Target, a MarR family transcriptional regulator from Brochothrix: MTLDQQLCFTVHKLARQFDQLYRPILTKHAITYPQYLVLLVLWKNDRLTVTEIGNQLKLDSGTLSPMLKRMEKSELIVRKRALTDERRVVIALSDTGRALEEALKNDVADCFAAFKLPVTKESEILIKLNELSKLLNEGSLKNE

Starting antibody Fv: VH: EVQLVESGGGLVQPGGSLRLSCAASGYTIKKHFMHWVRQAPGKGLEWIGEIYSRADFTNYADSVKGRFTISADTSKNTAYLQMNSLRAEDTAVYYCARDSPGSAFDYWGQGTLVTVSS VL: DIQMTQSPSSLSASVGDRVTITCRASQSVRRYLHWYQQKPGKAPKLLIKYASKLESGVPSRFSGSRSGTDFTLTISSLQPEDFATYYCQQSNSYPYTFGQGTKVEIK

Here is the predicted structure of the unmutated complex.
């Protein structure tokens, strides 16, 4: 197995491990992992267009719009549509969606505290993962 | 410390024009929806429109659509209400108000009176 | 447009009284209903958002509730500073609409 194939397999395995780790936390709050990712985006910068959310999550509007509709039905978000330009839809957190930030971040922090990972090791891992992400993004731009 | 201050109200003839200003301080208008709400003397409240300048987003009530235009100058942290083809029924105190999550209006200006009379 | 119908239009009450104001939406607004207090010559002040959530700095004698399309603002023990006009406002659908107001006066 080449180094590239080992990296791909390792990243995929880590993504599945994080999904499994988050499942009991997210089920407690009746949200799915993709919905949690939307909330992470909005908690950082609220009041974004559907396109802006999609760009950050690497999702097209066909995938994102049905998920946002379900999140609106659950009162996690509010969708504002411009009457003069129906393409303009702004997504904002509801009061419920805003309130989940603290509860979910606390639950996640509690989960990660159990791993007893030293701060220096955590930082080193994060730096290396961000370096890999940057390399992959630049390679993707060249192949496009 | 959030403050909204309206200005530019006054007496205008029917068919005339007037521009109101809403100067904001204590927050950045580019990051929030802002609304205009009016109140005719002795009457209730009427929502007339909103702006979210980050997304070039405006909406208007039918009663003012086509006659009123909401704009913003983010460098001055100020929103504007351009009122054209004014009618007697546009006589009101005009408020600007800040949107909070779910479009409750948490901060209001003091209001500016517009009187449309010959 | 969603019509918001308040009742009563006005009421007279004494300090210490329990006051109840209702607001009916012409169709579902879910919980996107908010209550405001307005004193003469002043801008409205947000009291309650999302039907029942008290805004910061608002006294606990104010409360809100929802039953379907019917919403209630309650003042458990009226104080002198509570004599004002109260408005409900929906933000579920454009255009956003207000009730016609309820004036609470000294008896």
């Amino acid at each position: 197995m080449t180094l590239d194939q080992q990296l791909c397999f390792t990243v995929h395995k880590l993504a599945r491990q994080f999904d499994q780790l988050y499942r009991p936390i997210l089920t407690k709050h009746a949200i799915t992992y993709p919905q949690y990712l939307v909330l992470l985006v909005l908690w950082k910068n609220d009041r974004l267009t559907v396109t802006e959310i999609g760009n950050q999550l690497k999702l097209d509007s066909g995938t994102l719009s049905p998920m946002l509709k379900r999140m609106e039905k659950s009162e996690l978000i509010v969708r504002k549509r411009a009457l003069t330009d129906e393409r303009r839809v702004v997504i904002a957190l509801s009061d419920t969606g805003r309130a989940l930030e603290e509860a979910l971040k606390n639950d996640v922090a509690d989960c990660f505290a159990a791993f007893k990972l030293p701060v220096t090791k955590e930082s080193e891992i994060l730096i290396k993962l961000n370096e890999l992400s940057k390399l992959l993004n630049e390679g993707s731009l060249k192949n496009e | 410390e959030v403050q909204l201050v309206e200005s530019g109200g006054g007496l205008v003839q029917p068919g005339g024009s007037l521009r109101l200003s809403c100067a904001a301080s204590g927050y950045t208008i580019k990051k929030h929806f802002m609304h205009w709400v009016r109140q005719a003397p002795g009457k209730g409240l009427e929502w007339i429109g909103e702006i979210y300048s980050r997304a070039d987003f405006t909406n208007y009530a039918d009663s003012v659509k086509g006659r009123f235009t909401i704009s913003a100058d983010t460098s001055k942290n100020t929103a504007y209400l351009q009122m054209n083809s004014l009618r007697a029924e546009d006589t009101a105190v005009y408020y600007c108000a800040r949107d909070s999550p779910g479009s409750a209006f948490d901060y209001w200006g003091q209001g500016t009176l517009v009187t449309v009379s010959s | 447009d969603i019509q918001m119908t308040q009742s009563p239009s006005s009421l007279s009450a004494s300090v210490g009284d329990r006051v109840t104001i209702t607001c009916r939406a012409s169709q579902s607004v879910r919980r996107y209903l908010h209550w405001y207090q307005q004193k003469p010559g002043k801008a409205p002040k947000l009291l309650i958002k999302y039907a029942s959530k008290l805004e910061s700095g608002v006294p606990s004698r104010f409360s809100g509730s929802r039953s379907g399309t019917d919403f209630t603002l309650t003042i458990s023990s009226l104080q002198p500073e509570d004599f004002a006009t109260y408005y409900c406002q929906q933000s579920n659908s454009y255009p956003y609409t207000f009730g016609q107001g309820t004036k609470v006066e000294i008896k």

The site centers on target strand residues V78, K80, R81, V90 and L93, bordered by loop residues including R47, E75, L83 and R88 and helical residues including E52, E72 and D95. Binder residues are marked VH or VL, unmarked residues belong to the target, and numbering is sequential along each chain. All structures and binding effects described here are computed, not measured.

## VH F57D

In CDR-H2, VH F57 rests against K80, R81, A82, R88 and V90. What happens with VH F57D?

Prediction: The candidate ranks far lower than the starting design, which stays. No reliable pose emerges to show new contacts. Although aspartate complements the nearby positive charges, it probably cannot replace the ring's broad packing surface.

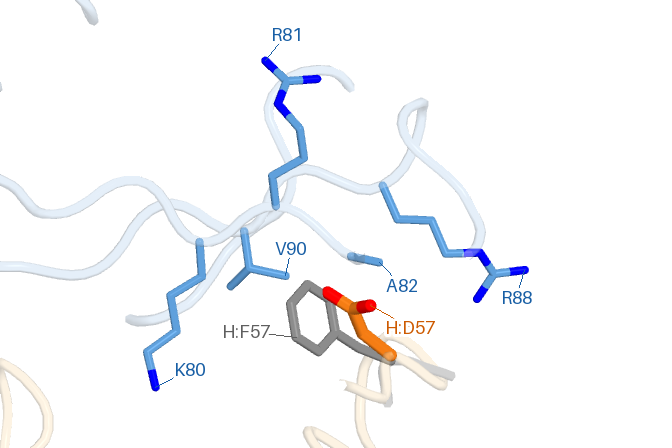
VH F57D is overlaid on the earlier pose, with the old side chain gray, the new one orange, and target K80, R81, A82, R88 and V90 blue. The close-ups each come from a single predicted structure, whose polar contacts are dashed; the text goes by what most predictions agree on, which may be fewer bonds.

## VH A55I

VH A55, also in CDR-H2, hydrogen-bonds to R88 through its backbone. How does VH A55I fare?

Prediction: The calculation strongly favors it, making it the best design so far. The backbone bond persists, VH R54 gains a hydrogen bond to the R47 backbone, and VH D56 loses its bond to R88. A branched hydrophobic side chain may settle the loop, but these contacts do not explain so large a gain.

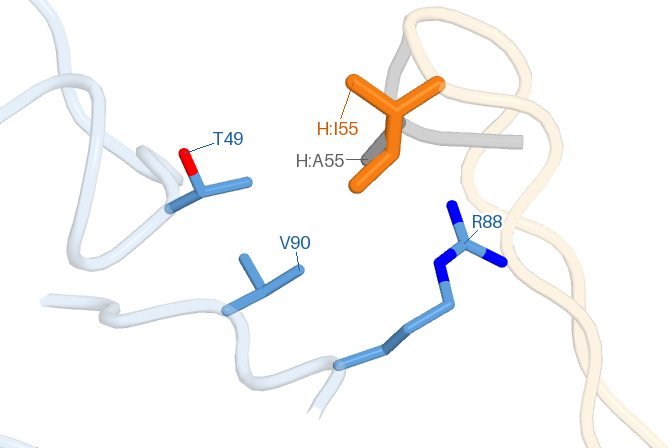
VH A55I is shown with target T49, R88 and V90.

## VH G102L

VH G102 in CDR-H3 only grazes V78 and L93. What does adding a side chain through VH G102L do?

Prediction: This candidate ranks lower than the best design so far, and glycine stays. Leucine lies against V78 and S94, but VL Y50 loses its own packing with S94. The added bulk may displace a neighbor or restrict the loop.

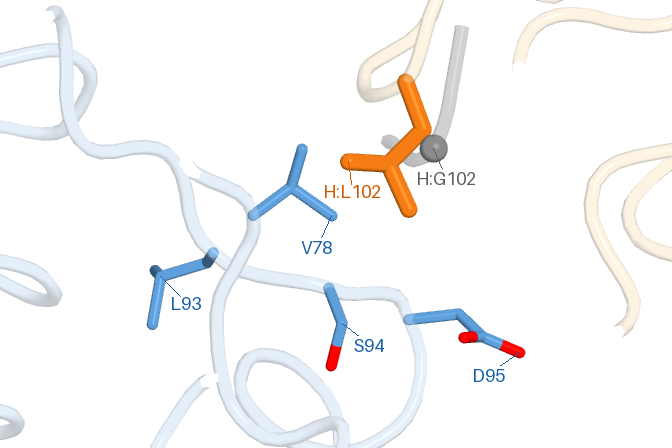
VH G102L is shown with target V78, L93, S94 and D95.

## VL Y96E

VL Y96 in CDR-L3 makes only marginal contact with K80. What follows from VL Y96E?

Prediction: The change is disfavored and dropped. Glutamate also scarcely reaches K80 and forms no salt bridge, so it may bring a charge to the interface without a partner close enough to compensate.

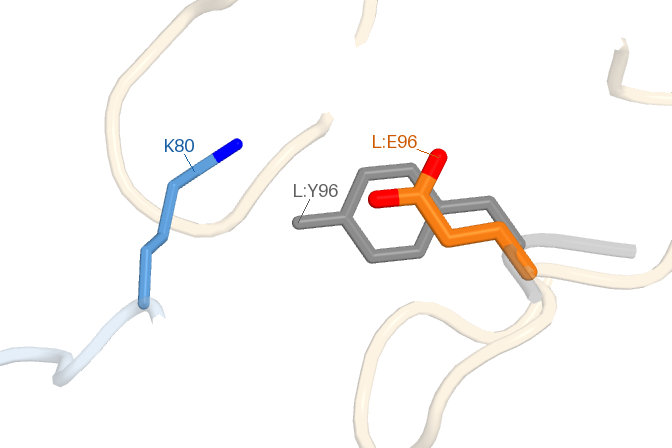
VL Y96E appears beside target K80.

## VH Y52L and VL R31S

VH Y52 in CDR-H2 contacts R47 and V90 and hydrogen-bonds to the R47 backbone. VL R31 in CDR-L1 forms a salt bridge with E75 and a hydrogen bond with T96. How do VH Y52L and VL R31S fare together?

Prediction: The pair ranks higher, and both changes carry forward. Leucine keeps the packing without the hydrogen bond, while serine hydrogen-bonds to E75. VH K31 gains a bond to N45, and VH F57 gains packing against R88. Smaller side chains may let neighbors fit more closely, though neither change can be credited alone.

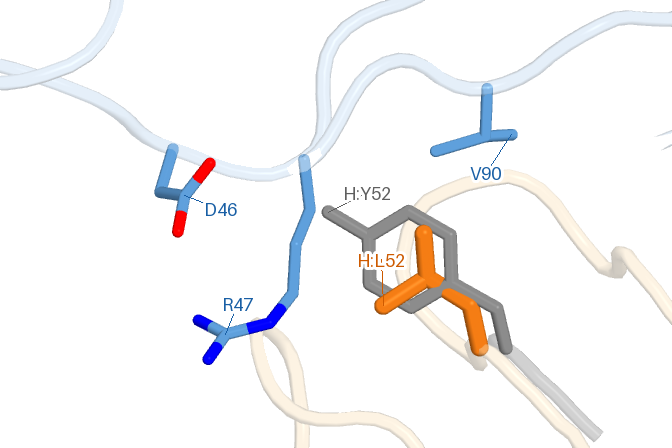
VH Y52L is shown with target D46, R47 and V90.

## VH F33I and VH R54K

VH F33 in CDR-H1 sits against R47, K80 and V90. VH R54 in CDR-H2 bonds to the R47 backbone and pairs with E52. What is the effect of VH F33I with VH R54K?

Prediction: The candidate is strongly disfavored and set aside, with no dependable pose. Isoleucine lacks the flat ring and lysine lacks arginine's forked hydrogen-bonding group, so either could be responsible despite preserving hydrophobicity or charge.

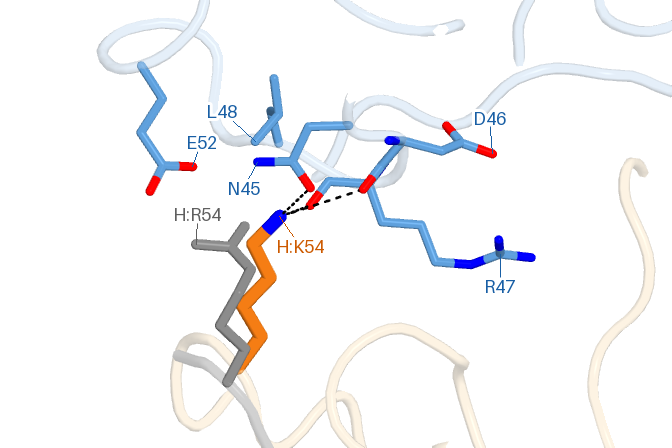
VH R54K appears with target N45, D46, R47, L48 and E52.

## VH L52Y and VL R30S

VH L52 touches R47 and V90, while VL R30 in CDR-L1 hydrogen-bonds to the E72 backbone. What if VH L52Y restores tyrosine alongside VL R30S?

Prediction: The combination ranks lower and is not kept. Tyrosine regains its bond to the R47 backbone, and serine bonds to E75. However, VH K31 loses its bond to N45, VH F33 its packing with R47, and VH F57 its packing with R88. This partly reverses the gains seen when leucine arrives, suggesting that tyrosine shifts its neighbors, although VL R30S may also contribute.

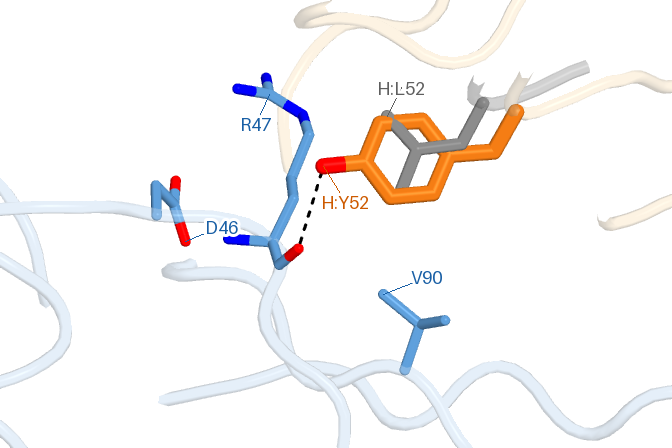
VH L52Y is shown with target D46, R47 and V90.

## VH R54W and VL S31N

VH R54 links the R47 backbone and E52, and VL S31 hydrogen-bonds to E75. Where do VH R54W and VL S31N place the design?

Prediction: It ranks lower, so neither change stays. Tryptophan keeps the backbone bond and leans on R47 and L48, but the E52 salt bridge disappears, and asparagine hardly meets E75. Packing with V90 passes from VH L52 to VH I55, while VH H32 and VH F57 lose contacts. The lost polar pairings plausibly outweigh the added surface.

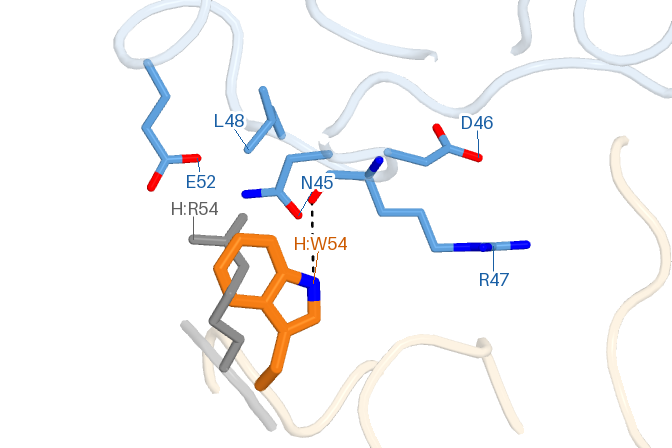
VH R54W appears with target N45, D46, R47, L48 and E52.

## VH H32Y, VH S103D, VL Y50P and VL K53Y

VH H32 in CDR-H1 touches R47, and VH S103 in CDR-H3 hydrogen-bonds to K80. In CDR-L2, VL Y50 lies against S94 and D95 and bonds to the D95 backbone, while VL K53 forms a salt bridge with D95. What comes of combining VH H32Y, VH S103D, VL Y50P and VL K53Y?

Prediction: Favored by the calculation, this becomes the best design so far. VH D103 forms a salt bridge with K80, and VH D99 switches from K80 to R47. VH Y32 still contacts R47, VL Y53 rests against D95, and VL P50 only brushes it. VH P101 gains contact with R98, and VH G102 bonds backbone to backbone with L93. A better-seated CDR-H3 may explain the gain, but no change is isolated.

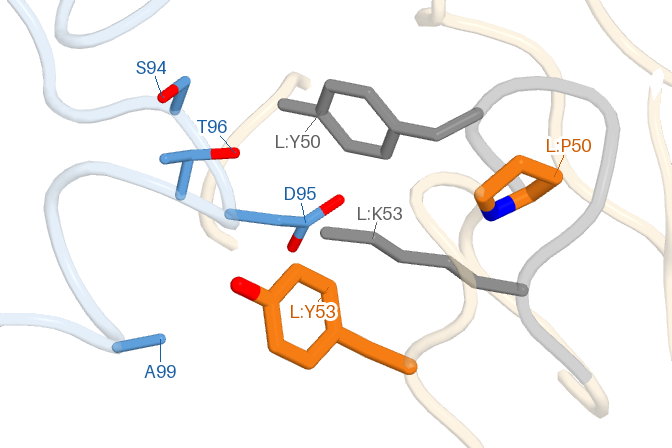
VL Y50P and VL K53Y are shown with target S94, D95, T96 and A99.

## VH F57W and VH D103W

VH F57 covers K80, R81, A82, R88 and V90, and VH D103 pairs with K80. How does the design respond to VH F57W with VH D103W?

Prediction: It ranks far lower, and both changes are discarded. VH W57 touches the same residues, while VH W103 trades the salt bridge for packing with V78, R79, K80 and A92 and a bond to the R79 backbone. VH K31, VH F33 and VH L52 lose contacts with R47. CDR-L1 gains bonds to E72, but VL R30 approaches the similarly charged R79. The bulk probably shifts the antibody away from R47.

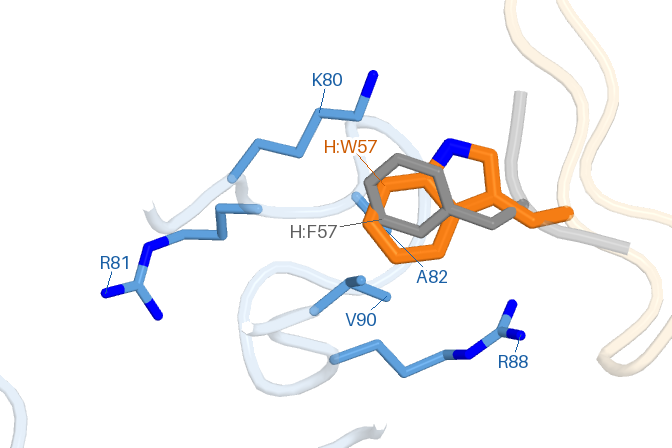
VH F57W is shown with target K80, R81, A82, R88 and V90.

## VH K31Y and VH D103Q

VH K31 in CDR-H1 hydrogen-bonds to N45 and, through its backbone, to R47. VH D103 holds its salt bridge with K80. What do VH K31Y and VH D103Q do?

Prediction: The ranking is essentially unchanged, and the best design so far stays. Tyrosine keeps the backbone bond but loses N45, glutamine touches and hydrogen-bonds to K80, and VH D99 adds packing with R47. A neutral polar partner for K80 seems acceptable, unless the changes offset each other.

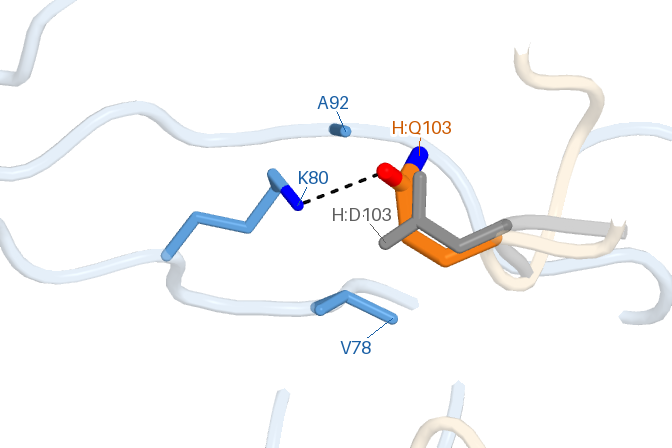
VH D103Q appears with target V78, K80 and A92.

## VH Y32E, VH D56W, VH G102Q and VL Y32N

VH Y32 touches R47, while the backbones of VH D56 and VH G102 bond to R88 and L93, respectively. VL Y32 in CDR-L1 lies across E75, V78 and S94. How do VH Y32E, VH D56W, VH G102Q and VL Y32N fare together?

Prediction: The calculation strongly disfavors the set, and none is kept. VH E32 forms a salt bridge with R47, and VH Q102 exchanges the L93 bond for contacts with S94 and D95. VH W56 scarcely reaches R88, VL N32 has no lasting contact, and VH K31 loses its backbone bond to R47. Lost backbone bonds and aromatic packing probably outweigh the new charge pair.

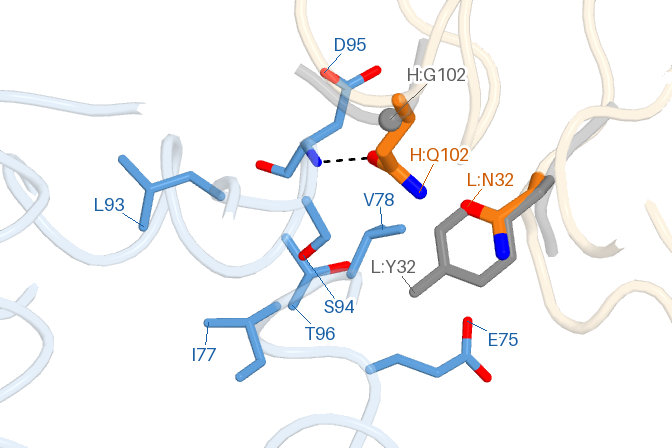
VH G102Q and VL Y32N are shown with target residues including E75, V78, L93, S94 and D95.

## VH Y32M and VL Y94N

VH Y32 rests against R47, and VL Y94 in CDR-L3 against L83. What happens with VH Y32M and VL Y94N?

Prediction: The pair ranks lower, so both tyrosines remain. The replacements keep the same partners, but VH K31 loses its backbone bond to R47 and VH P101 its contact with S94. One or both rings may help position the surrounding loops.

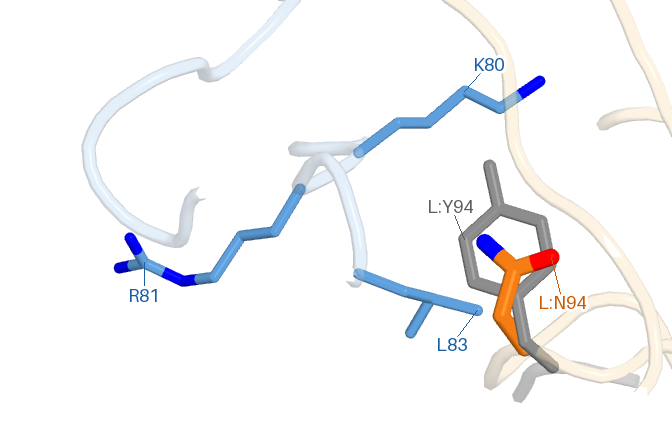
VL Y94N appears with target K80, R81 and L83.

## VH F57I

VH F57 spans K80, R81, A82, R88 and V90. What does VH F57I, an aliphatic replacement, do?

Prediction: This candidate ranks far lower, and phenylalanine stays. Isoleucine reaches only R88, and nearby VH N59 loses its bond to the R81 backbone and its contact with A82. The patch appears to need the ring's shape and reach as well as hydrophobicity.

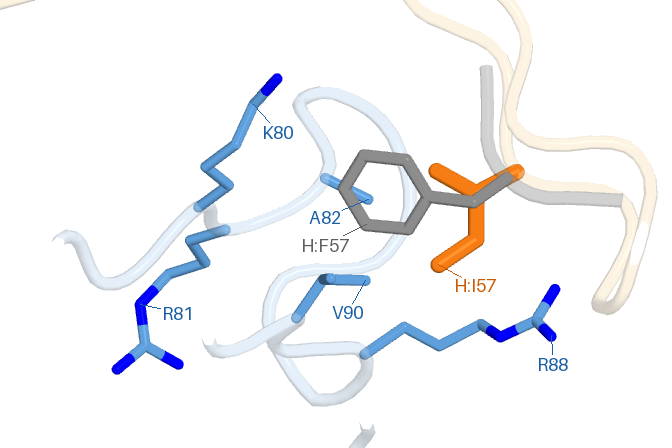
VH F57I is shown with target K80, R81, A82, R88 and V90.

## VH I55D

VH I55 hydrogen-bonds through its backbone to the positively charged R88. How does VH I55D fare?

Prediction: It is strongly disfavored and dropped. The pose is too uncertain for contacts to explain why. Since isoleucine also ranks well above alanine, nonpolar bulk seems more useful here than an opposite charge.

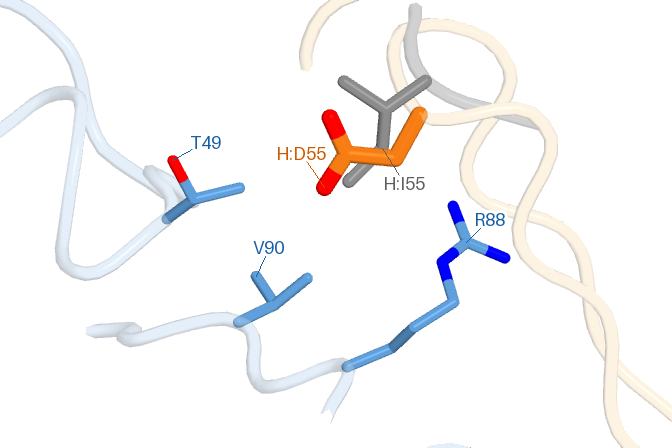
VH I55D is overlaid on the earlier pose beside target T49, R88 and V90.

## VH F33G, VH D99E, VH S100H and VH D103L

VH F33 contacts R47, K80 and V90. In CDR-H3, VH D99 pairs with R47, VH S100 grazes it, and VH D103 pairs with K80. What results from VH F33G, VH D99E, VH S100H and VH D103L together?

Prediction: The candidate ranks lower and is not adopted. VH E99 bridges both R47 and K80, the VH H100 backbone bonds to R47, and VH L103 meets V78. However, VH G33 makes almost no contact, and VH K31 and VH Y32 lose their hold on R47. The new interactions may only partly offset the missing ring and the disturbed CDR-H1.

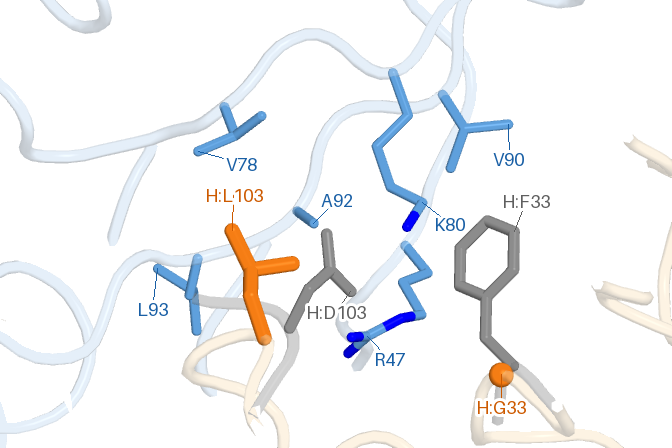
VH D103L and VH F33G are shown with target R47, V78, K80, V90, A92 and L93.

## The overall best design

Its sequences are: VH: EVQLVESGGGLVQPGGSLRLSCAASGYTIKKYFMHWVRQAPGKGLEWIGEILSRIDFTNYADSVKGRFTISADTSKNTAYLQMNSLRAEDTAVYYCARDSPGDAFDYWGQGTLVTVSS VL: DIQMTQSPSSLSASVGDRVTITCRASQSVRSYLHWYQQKPGKAPKLLIKPASYLESGVPSRFSGSRSGTDFTLTISSLQPEDFATYYCQQSNSYPYTFGQGTKVEIK

It carries VH H32Y, VH Y52L, VH A55I, VH S103D, VL R31S, VL Y50P and VL K53Y. It ranks far higher than the starting design, and its interface is predicted with confidence.

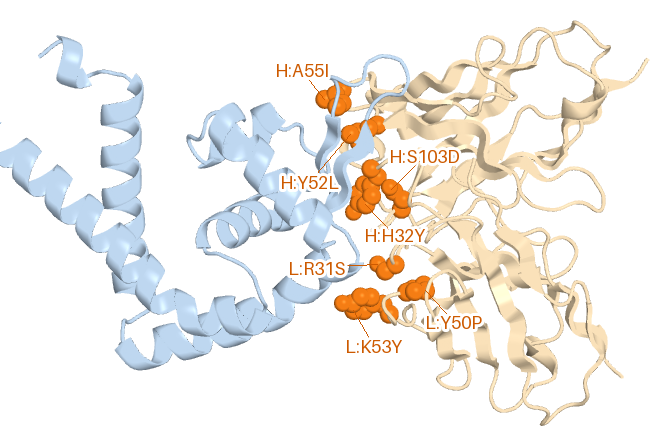
The whole final complex shows the target in pale blue, the binder in pale orange, and side chains that differ from the start as orange spheres.

## What does this target want from a binder?

The predictions favor well-fitted packing around R47, K80 and V90. Phenylalanine at VH 57 and isoleucine at VH 55 have the clearest support, because single changes isolate them. Combined changes also point to phenylalanine at VH 33, leucine at VH 52, and tyrosines at VH 32, VL 32 and VL 94.

Around this core, the favored design pairs VH E50 and VH D103 with K80, VH D99 with R47, and VH R54 with E52. VH 103 appears to suit a polar partner for K80, either aspartate or glutamine. Glycine is preferred at VH 102, where the backbone meets L93.

The predictions argue against adding acids merely because lysine or arginine is nearby, as at VH 55, VH 57 and VL 96. They also disfavor candidates that remove the central rings, enlarge VH 102, or put bulky hydrophobic side chains in place of the salt bridges at VH 54 and VH 103.